Designing a minibinder for flowering-promoting factor 1-like protein 3

A tyrosine on a helix was the most distinctive residue of this site, with a broad ring for nonpolar contact and a hydroxyl for hydrogen bonding. It belonged to the target, flowering-promoting factor 1-like protein 3 from Euphyllophyta, and the binder was a 69-residue miniprotein with both strand and helix in its fold. All the structures and binding outcomes here came from computational prediction, and none was measured in an experiment.

Target sequence: MSGVWVFKDGIVRRVEKDNPGGSSSNSGSMGRPKVLVHVPSGEVVLSYDILERRLQELGWERYLNDPCLLQFHQRSTVHLISVPRDFSRFKLVHMYDIVVKTRNVFEVRDA

Starting binder sequence: GIHFIVQPDLKGNYSAFVEIDDDVVAYVEFRKKGDGEPLYIARLELFREVDALEEILRRTQEILDRLNQ

Predicted complex (target, then binder):
């Protein structure tokens, strides 16, 4: 039951894609530790130093606005990547945010 | 519980991830469609099947309605 729903003019419609067949189902346990991986290199993001370098390669730049966050922006998009400054608080929600905003250059994998 | 984690972007649109407990199940984007459009629309992508789909859709509509006040 994965899919896309569009909410417009008070109407909610499911938009069927012909197929990617793209259930990105996790066959593993939902409680397992997760890591973010930079797919082209295979590098696991073990620190914000790694994340920053890989985002900079993609044209993302540091955005200095909130001292409690580590933030990045890219001129070609309105998107803002914001993660907690402390890497120990880097969670699955932040990983998926990066996956979407980088157009799957990163992916979430089981550790 | 079901949580929406909402973030603004640089042009006043919004995105959110939807968590059920510690599992991210959906991404939703609230954006204005084109120049001169006064109202937001929402596009929700569900990553996998969940029992709480109706509740997620309902809460997404509620957020959209608030943006369009």
């Amino acid at each position: 039951m994965s899919g896309v729903w569009v909410f417009k003019d008070g109407i909610v419609r499911r938009v069927e894609k012909d197929n990617p067949g793209g259930s990105s189902s996790n066959s593993g346990s939902m409680g397992r530790p997760k890591v973010l991986v930079h797919v082209p290199s295979g590098e696991v993001v073990l620190s914000y130093d790694i994340l920053e370098r890989r985002l900079q390669e993609l044209g993302w730049e540091r955005y200095l606005n909130d001292p409690c966050l580590l933030q990045f922006h890219q001129r070609s998009t309105v998107h803002l990547i914001s993660v907690p400054r402390d890497f120990s608080r880097f969670k699955l929600v932040h990983m998926y945010d990066i996956v979407v905003k980088t157009r799957n250059v990163f992916e979430v994998r089981d550790a | 519980g079901i949580h929406f984690i909402v973030q603004p972007d640089l042009k006043g649109n919004y995105s959110a991830f939807v968590e059920i407990d510690d599992d991210v199940v959906a991404y939703v984007e609230f954006r204005k469609k084109g120049d001169g459009e006064p109202l937001y629309i929402a596009r929700l992508e569900l990553f996998r099947e969940v029992d709480a789909l109706e509740e997620i859709l309902r809460r997404t509509q509620e957020i959209l309605d608030r943006l369009n006040q």

A script chose the edits. Each step was made on the baseline, meaning the best design up to that point, and was compared with it. The starting design could not be placed on the target with any confidence.

1. Changing the binder's isoleucine 5 to proline, in the first strand, left predicted affinity about where it was. Proline lacks the backbone NH that strands use to pair, so it is usually an awkward fit in a sheet. Neither version had a dependable position on the target, however, and there may have been little interface to lose. The starting design remained the baseline.

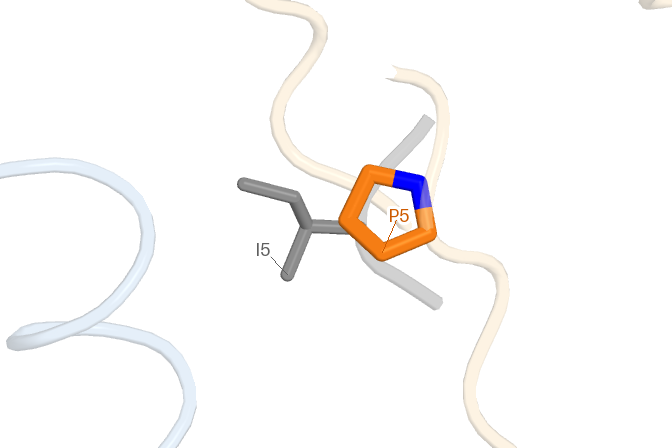
Isoleucine 5 to proline, with the old binder laid onto the new pose, the old side chain gray and the new one orange; target residues, blue in close-ups, were too distant to draw here. The close-ups each come from a single predicted structure, whose polar contacts are dashed; the text counts only contacts that most of the models share.

2. Glutamate 49 to asparagine, in a binder loop, had an essentially neutral predicted effect. The edit removed a negative charge and shortened the side chain while keeping it polar. Docking was uncertain both before and after, so there were no trustworthy contacts to compare, and Glu49 stayed.

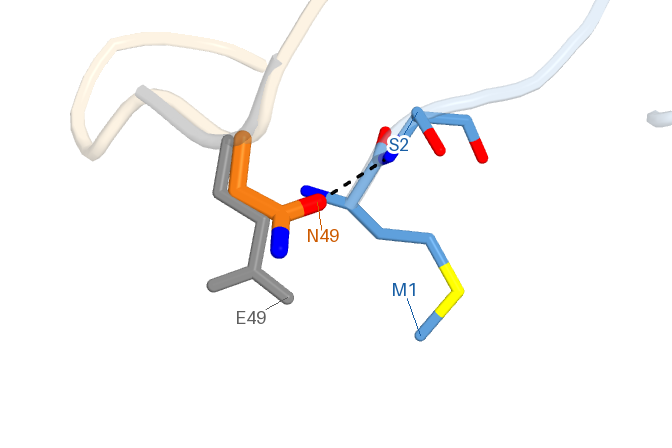
Glutamate 49 to asparagine, shown with the target's Met1 and Ser2.

3. Glutamate 45 to proline, in the binder's fourth strand, was predicted to weaken binding. Proline may have disturbed the strand's shape or hydrogen bonding. That was only an inference from general chemistry, since neither design settled into a clear binding arrangement. The edit was dropped.

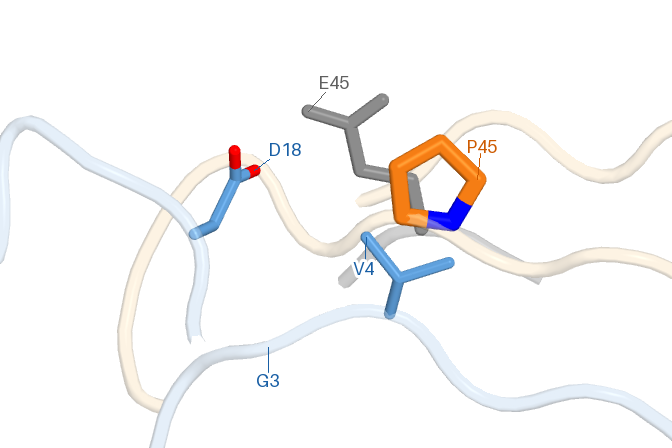
Glutamate 45 to proline, near the target's Gly3, Val4 and Asp18.

4. This step combined aspartate 23 to tyrosine, glutamate 29 to leucine and arginine 43 to tyrosine, and predicted affinity was lower. The first two sat in the binder's third strand and the last in its fourth. Trading charges for more hydrophobic surface did not produce a credible complex. The loss could not be assigned to any one edit, and none was kept.

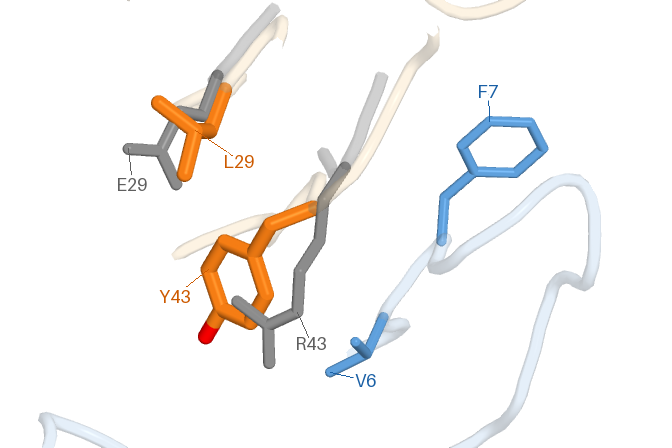
Arginine 43 to tyrosine and glutamate 29 to leucine, with the old binder overlaid on the new pose and the target's Val6 and Phe7 drawn.

5. Arginine 48 to lysine, in the loop after the binder's fourth strand, made no real difference to predicted binding. Both side chains are long and positively charged, so the chemical change was modest. The binder's placement remained unresolved, and the baseline was unchanged.

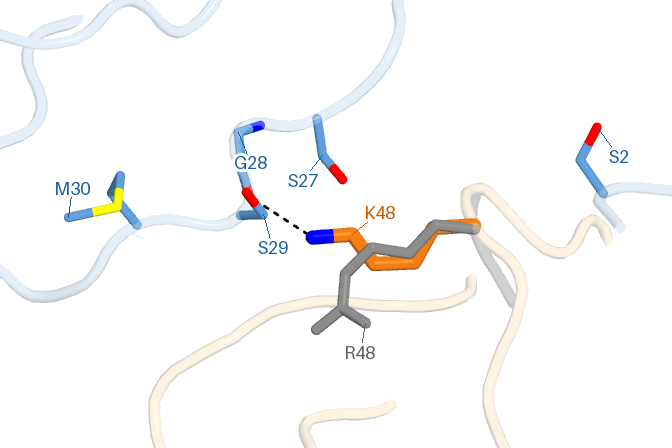
Arginine 48 to lysine, with the target's Ser2 and the stretch from Ser27 to Met30.

6. With leucine 46 to phenylalanine, in the binder's fourth strand, predicted affinity stayed roughly level. An aromatic ring offered a larger, flatter hydrophobic surface than leucine, but it did not give the binder a defined place on the target. Leu46 was retained.

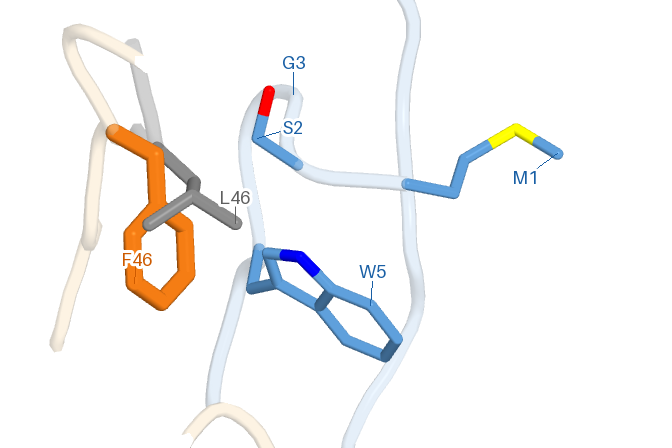
Leucine 46 to phenylalanine, beside the target's Met1, Ser2, Gly3 and Trp5.

7. Arginine 43 to tyrosine, leucine 44 to histidine and glutamate 45 to tyrosine went in together, and the predicted effect was negative. They put consecutive rings along the binder's fourth strand, altering both of its faces. Without a reliable complex for either design, contacts could not explain the decline. All three were discarded.

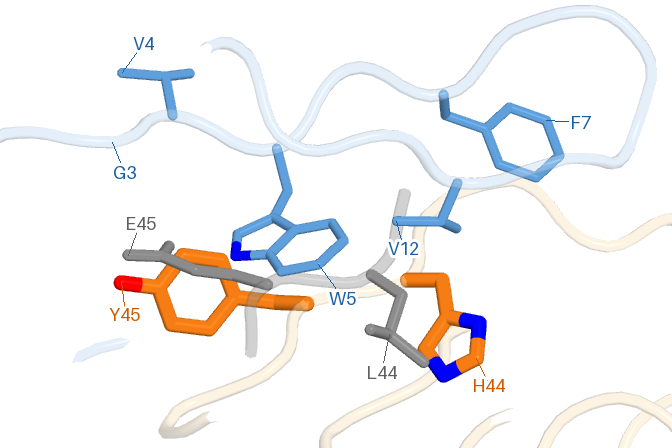
Leucine 44 to histidine and glutamate 45 to tyrosine, with the target's Gly3, Val4, Trp5, Phe7 and Val12.

8. Aspartate 9 to leucine, lysine 11 to leucine and phenylalanine 47 to valine were jointly predicted to weaken binding. The binder lost charges in its first strand and the adjoining loop, along with an aromatic ring in another loop. Its position stayed in doubt, and the separate effects could not be untangled. The set was not carried forward.

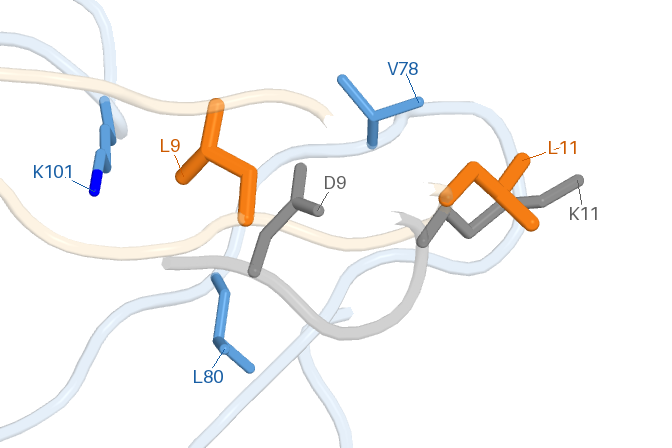
Aspartate 9 to leucine and lysine 11 to leucine, with the old binder superimposed on the new pose near the target's Val78, Leu80 and Lys101.

9. Aspartate 23 to isoleucine, in the binder's third strand, lowered predicted affinity. Isoleucine generally suits strands, but that preference evidently did not suffice here. There were no dependable contacts to supply a reason, and the binder kept Asp23.

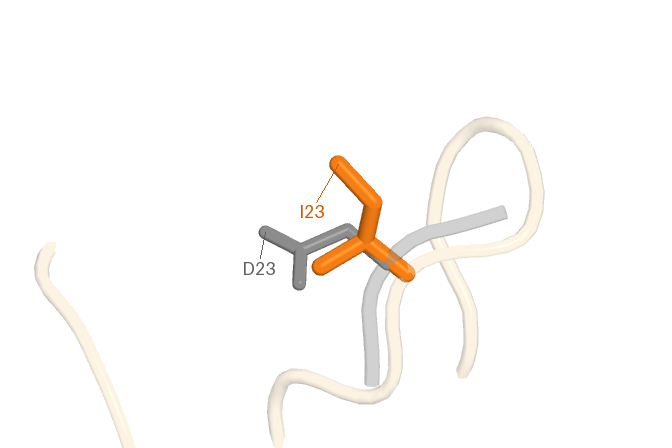
Aspartate 23 to isoleucine, with the old binder laid over the new pose and no target residue near enough to draw.

10. For leucine 44 to aspartate, in the binder's fourth strand, the predicted effect was negative. Aspartate is a poor strand former and is costly to bury, and either property might have mattered. Neither design docked convincingly, so the cause stayed open and the edit was set aside.

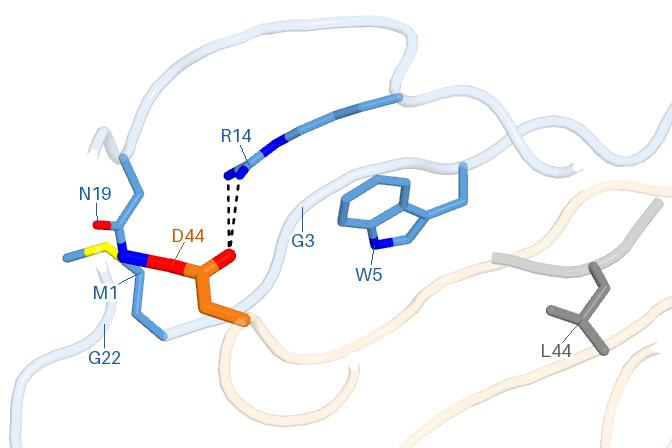
Leucine 44 to aspartate, with the old binder overlaid on the new pose and target residues including Met1, Gly3, Trp5 and Arg14.

11. Aspartate 9 to glutamate, in the binder's first strand, was predicted to strengthen binding greatly. The binder now took up a well-defined position. Its Glu9 formed a salt bridge with the target's Lys101 and a hydrogen bond to the backbone of the target's Leu80, although it also lay close to the like-charged target residue Asp97. Glutamate carries the same charge as aspartate on a chain one methylene longer, so reach was the likely difference: the carboxylate could presumably meet partners that the shorter side chain missed. This design became the baseline.

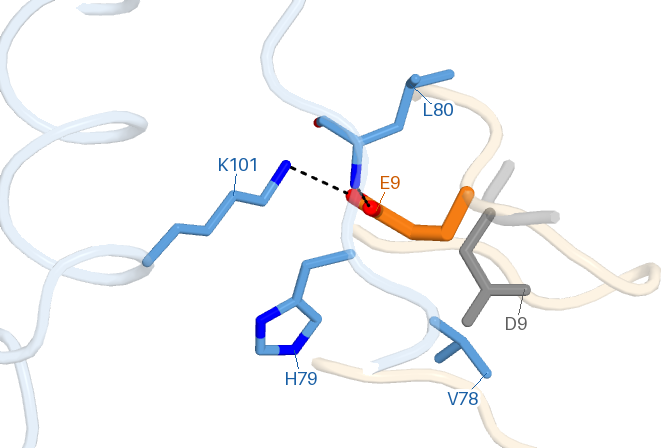
Aspartate 9 to glutamate, among the target's Val78, His79, Leu80 and Lys101.

12. After isoleucine 5 to phenylalanine, in the same strand, the modelled interface improved. Both side chains rested against Val93 on the target's helix, and the broader ring may have covered it better. Elsewhere, the binder's Glu9 moved its hydrogen bond from the target's Leu80 backbone to His79, while the binder's Arg31 gained packing against the target's Val78 and a hydrogen bond to His79. The binder's Ile41 and Ala42 lost contact with the target's Lys8 and Phe7, respectively. The gain could therefore have come partly from a shift in how the binder sat. Phe5 joined the baseline.

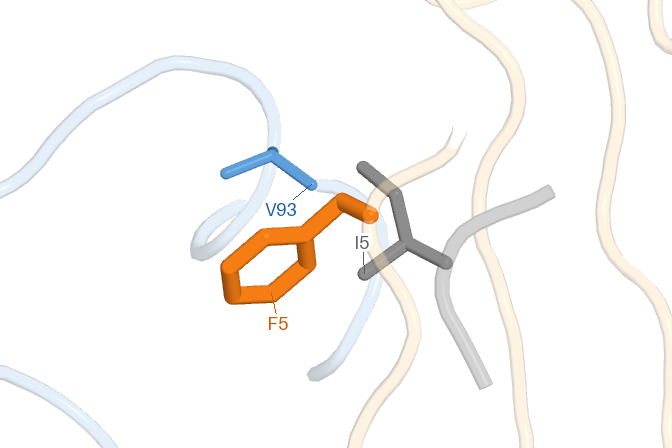
Isoleucine 5 to phenylalanine, next to the target's Val93.

13. Leucine 10 to glutamate, also in the first strand, made predicted affinity much lower. The binder's Leu10 had nestled among the target's Tyr63, His73, Val78 and Leu80, with a backbone-to-backbone hydrogen bond to Val78. Glutamate kept that bond and the contacts with Val78 and Leu80, but no longer packed against either ring. The binder's Phe17 also lost the target's Val93, and its Arg31 lost the target's Val78. The likeliest explanation was that this largely nonpolar pocket could not repay the cost of stripping water from a carboxylate. Leu10 stayed.

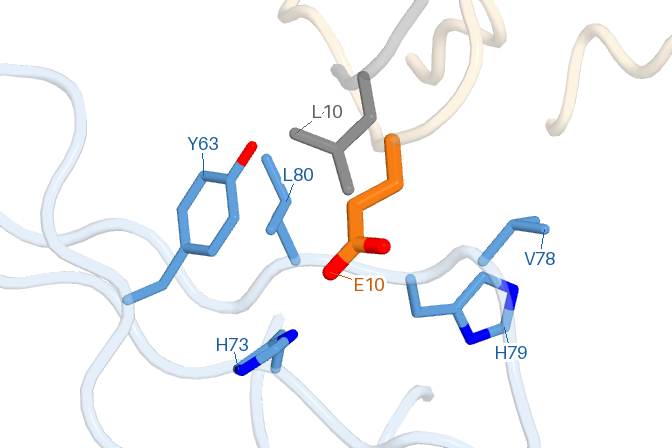
Leucine 10 to glutamate, with the target's Tyr63, His73, Val78, His79 and Leu80.

14. This step combined lysine 11 to glutamate, phenylalanine 17 to leucine and aspartate 35 to proline, and predicted affinity was higher. In a binder loop, Glu11 lay against the target's Val78, which lysine had only grazed. In the second strand, Leu17 kept phenylalanine's contacts with the target's Val93, Tyr96 and Asp97 but gave up Val100. Binder loop position 35 had no consistent target contact in either form. New packing appeared between binder Glu9 and target His79, binder Glu19 and target Val93, and binder Tyr27 and target Lys101. Meanwhile, Glu9 lost its hydrogen bond to His79, and the binder's Arg43 left the target's Val4. This comparison alone could not apportion the credit, and all three edits entered the baseline.

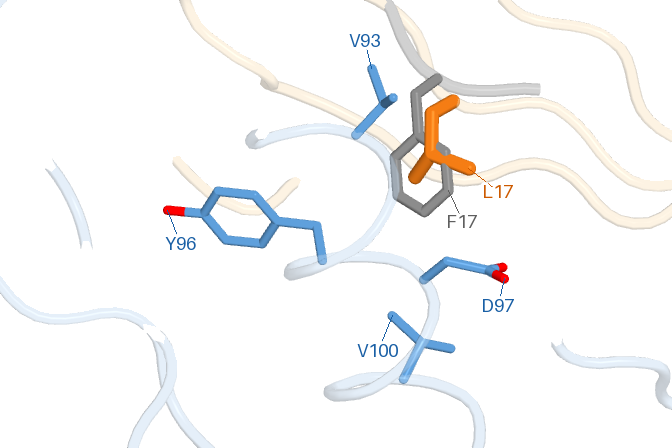
Phenylalanine 17 to leucine, facing the target's Val93, Tyr96, Asp97 and Val100.

15. With glutamine 7 to histidine, in the binder's first strand, the modelled interface deteriorated. Gln7 had formed a hydrogen bond with the target's Asp97, whereas histidine made only glancing contact. The flexible amide probably positioned a donor where the stiffer ring could not. The binder's Glu9 and Ser15 gained hydrogen bonds to the target's His79 and Lys101, respectively, but its Glu29 lost one to His79 and its Glu19 came away from the target's Val93. The baseline kept Gln7.

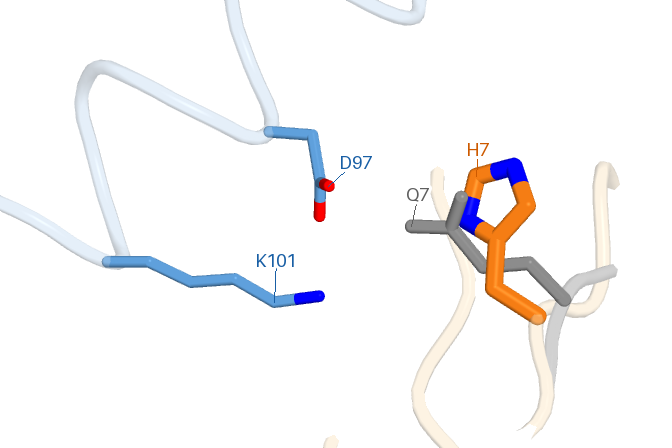
Glutamine 7 to histidine, alongside the target's Asp97 and Lys101.

16. Phenylalanine 47 to glutamine, in the loop after the binder's fourth strand, had a strongly negative predicted effect. The ring had lain against the target's Tyr96 and Val100, while glutamine merely brushed those residues and the target's Gly22. Hydrogen bonds from binder Arg48 to target Tyr96 and from binder Glu29 to target His79 also disappeared. A polar amide was apparently a poor cover for this hydrophobic side of the helix, and the ring may also have helped hold its loop in place. The edit was rejected.

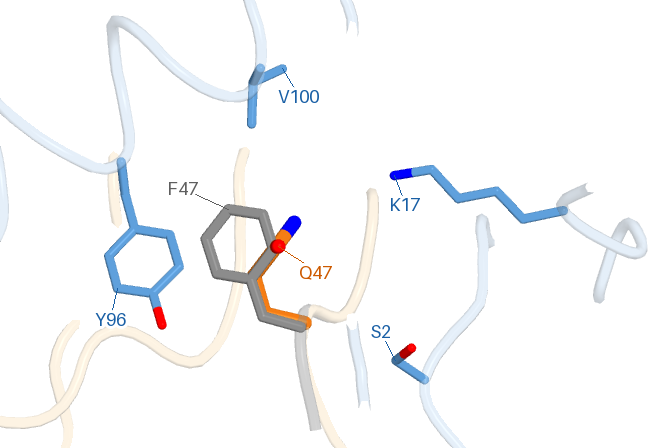
Phenylalanine 47 to glutamine, with the target's Ser2, Lys17, Tyr96 and Val100.

17. Leucine 46 to methionine, in the binder's fourth strand, left predicted binding about the same. Both hydrophobic side chains leaned on the target's Trp5. Met46 added a backbone-to-backbone hydrogen bond with the target's Gly3, and the binder's Arg43 regained contact with the target's Val4, yet these additions brought no clear benefit. Either side chain seemed adequate beside the tryptophan, and Leu46 remained in the baseline.

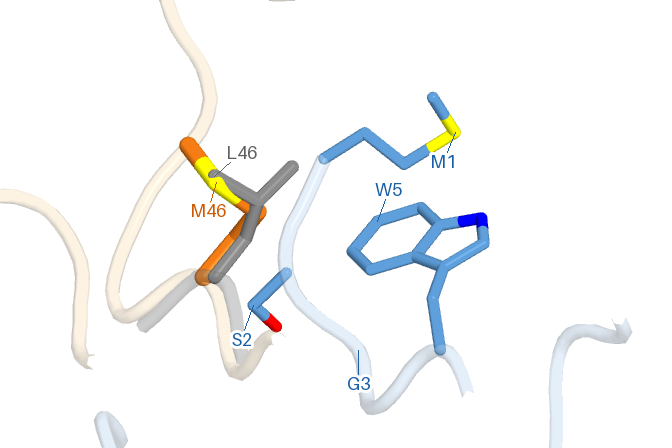
Leucine 46 to methionine, near the target's Met1, Ser2, Gly3 and Trp5.

18. Valine 24 to asparagine, in the binder's third strand, was predicted to weaken binding severely. Valine had packed against Leu92, Val93 and Tyr96 on the target's helix. Asparagine held no lasting contact with the target, and the binder adopted a different pose. Valine is both nonpolar and well suited to strands, so the edit plausibly removed an anchor that helped orient the sheet. Val24 was retained.

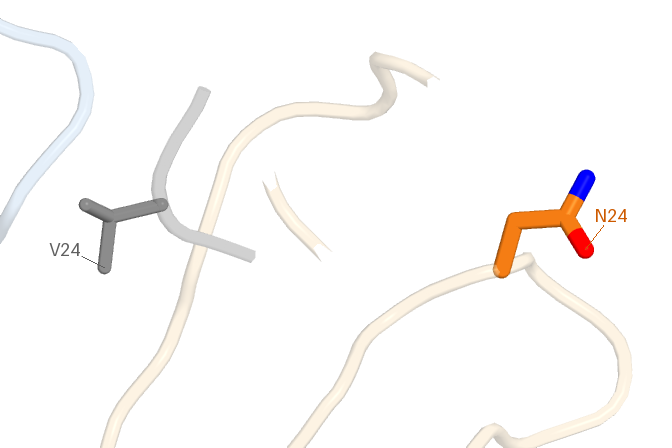
Valine 24 to asparagine, with the old binder superimposed on the new pose and no target residue within drawing distance.

19. Leucine 17 to phenylalanine restored the original residue in the binder's second strand, and predicted affinity was far lower. The ring kept the contacts with the target's Val93, Tyr96 and Asp97 and reached Val100 again, and the binder's Glu9 recovered its hydrogen bond to the target's His79. However, the packing that the binder's Glu9, Glu19 and Tyr27 had gained in step 14 was lost. This reversal isolated position 17 and showed that leucine mattered in the predictions, at least alongside Glu11 and Pro35. The bulkier ring may have held the sheet away from the helix, gaining contact for itself at its neighbours' expense. Leu17 stayed.

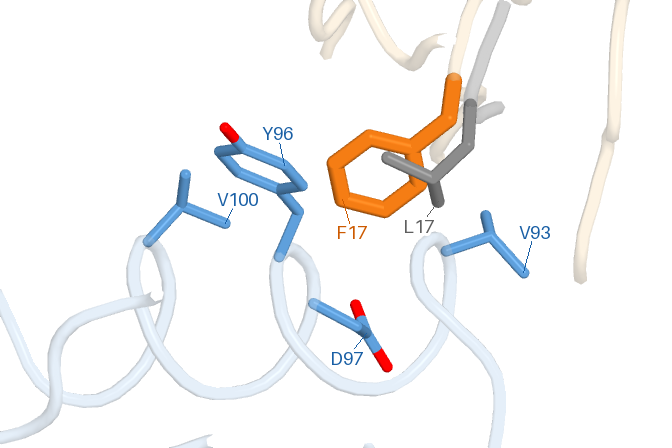
Leucine 17 to phenylalanine, opposite the target's Val93, Tyr96, Asp97 and Val100.

The best design overall was the baseline established in step 14: GIHFFVQPELEGNYSALVEIDDDVVAYVEFRKKGPGEPLYIARLELFREVDALEEILRRTQEILDRLNQ

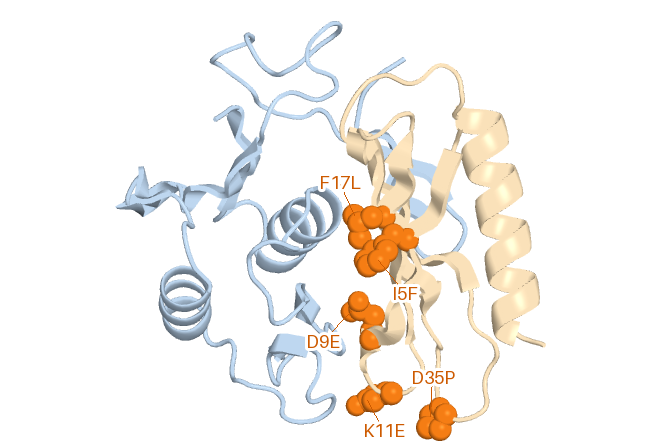
The whole final complex, with the target pale blue, the binder pale orange and the side chains that differed from the start as orange spheres.

It carried isoleucine 5 to phenylalanine, aspartate 9 to glutamate, lysine 11 to glutamate, phenylalanine 17 to leucine and aspartate 35 to proline. Its predicted affinity was far higher than that of the starting design, and its interface was modelled with confidence. Glu11 and Pro35 were never tested individually, so their own value remained unknown.

Against this target, the predictions favored well-fitted hydrophobic cover for the helix bearing Leu92, Val93, Tyr96 and Val100. On the binder, that meant phenylalanine at positions 5 and 47, valine at 24 and leucine at 17. They also favored leucine at binder position 10, in the pocket formed by the target's Tyr63, His73, Val78 and Leu80. Binder position 46 was more forgiving, accepting leucine or methionine against the target's Trp5.

Among polar side chains, the predictions favored glutamate at binder position 9, long enough to reach the target's Lys101, and glutamine at position 7, donating a hydrogen bond to the target's Asp97. The choices they argued against in the binder were the shorter aspartate at 9, histidine at 7, a negative charge at 10, polar amides at 24 or 47, and the extra bulk of phenylalanine at 17.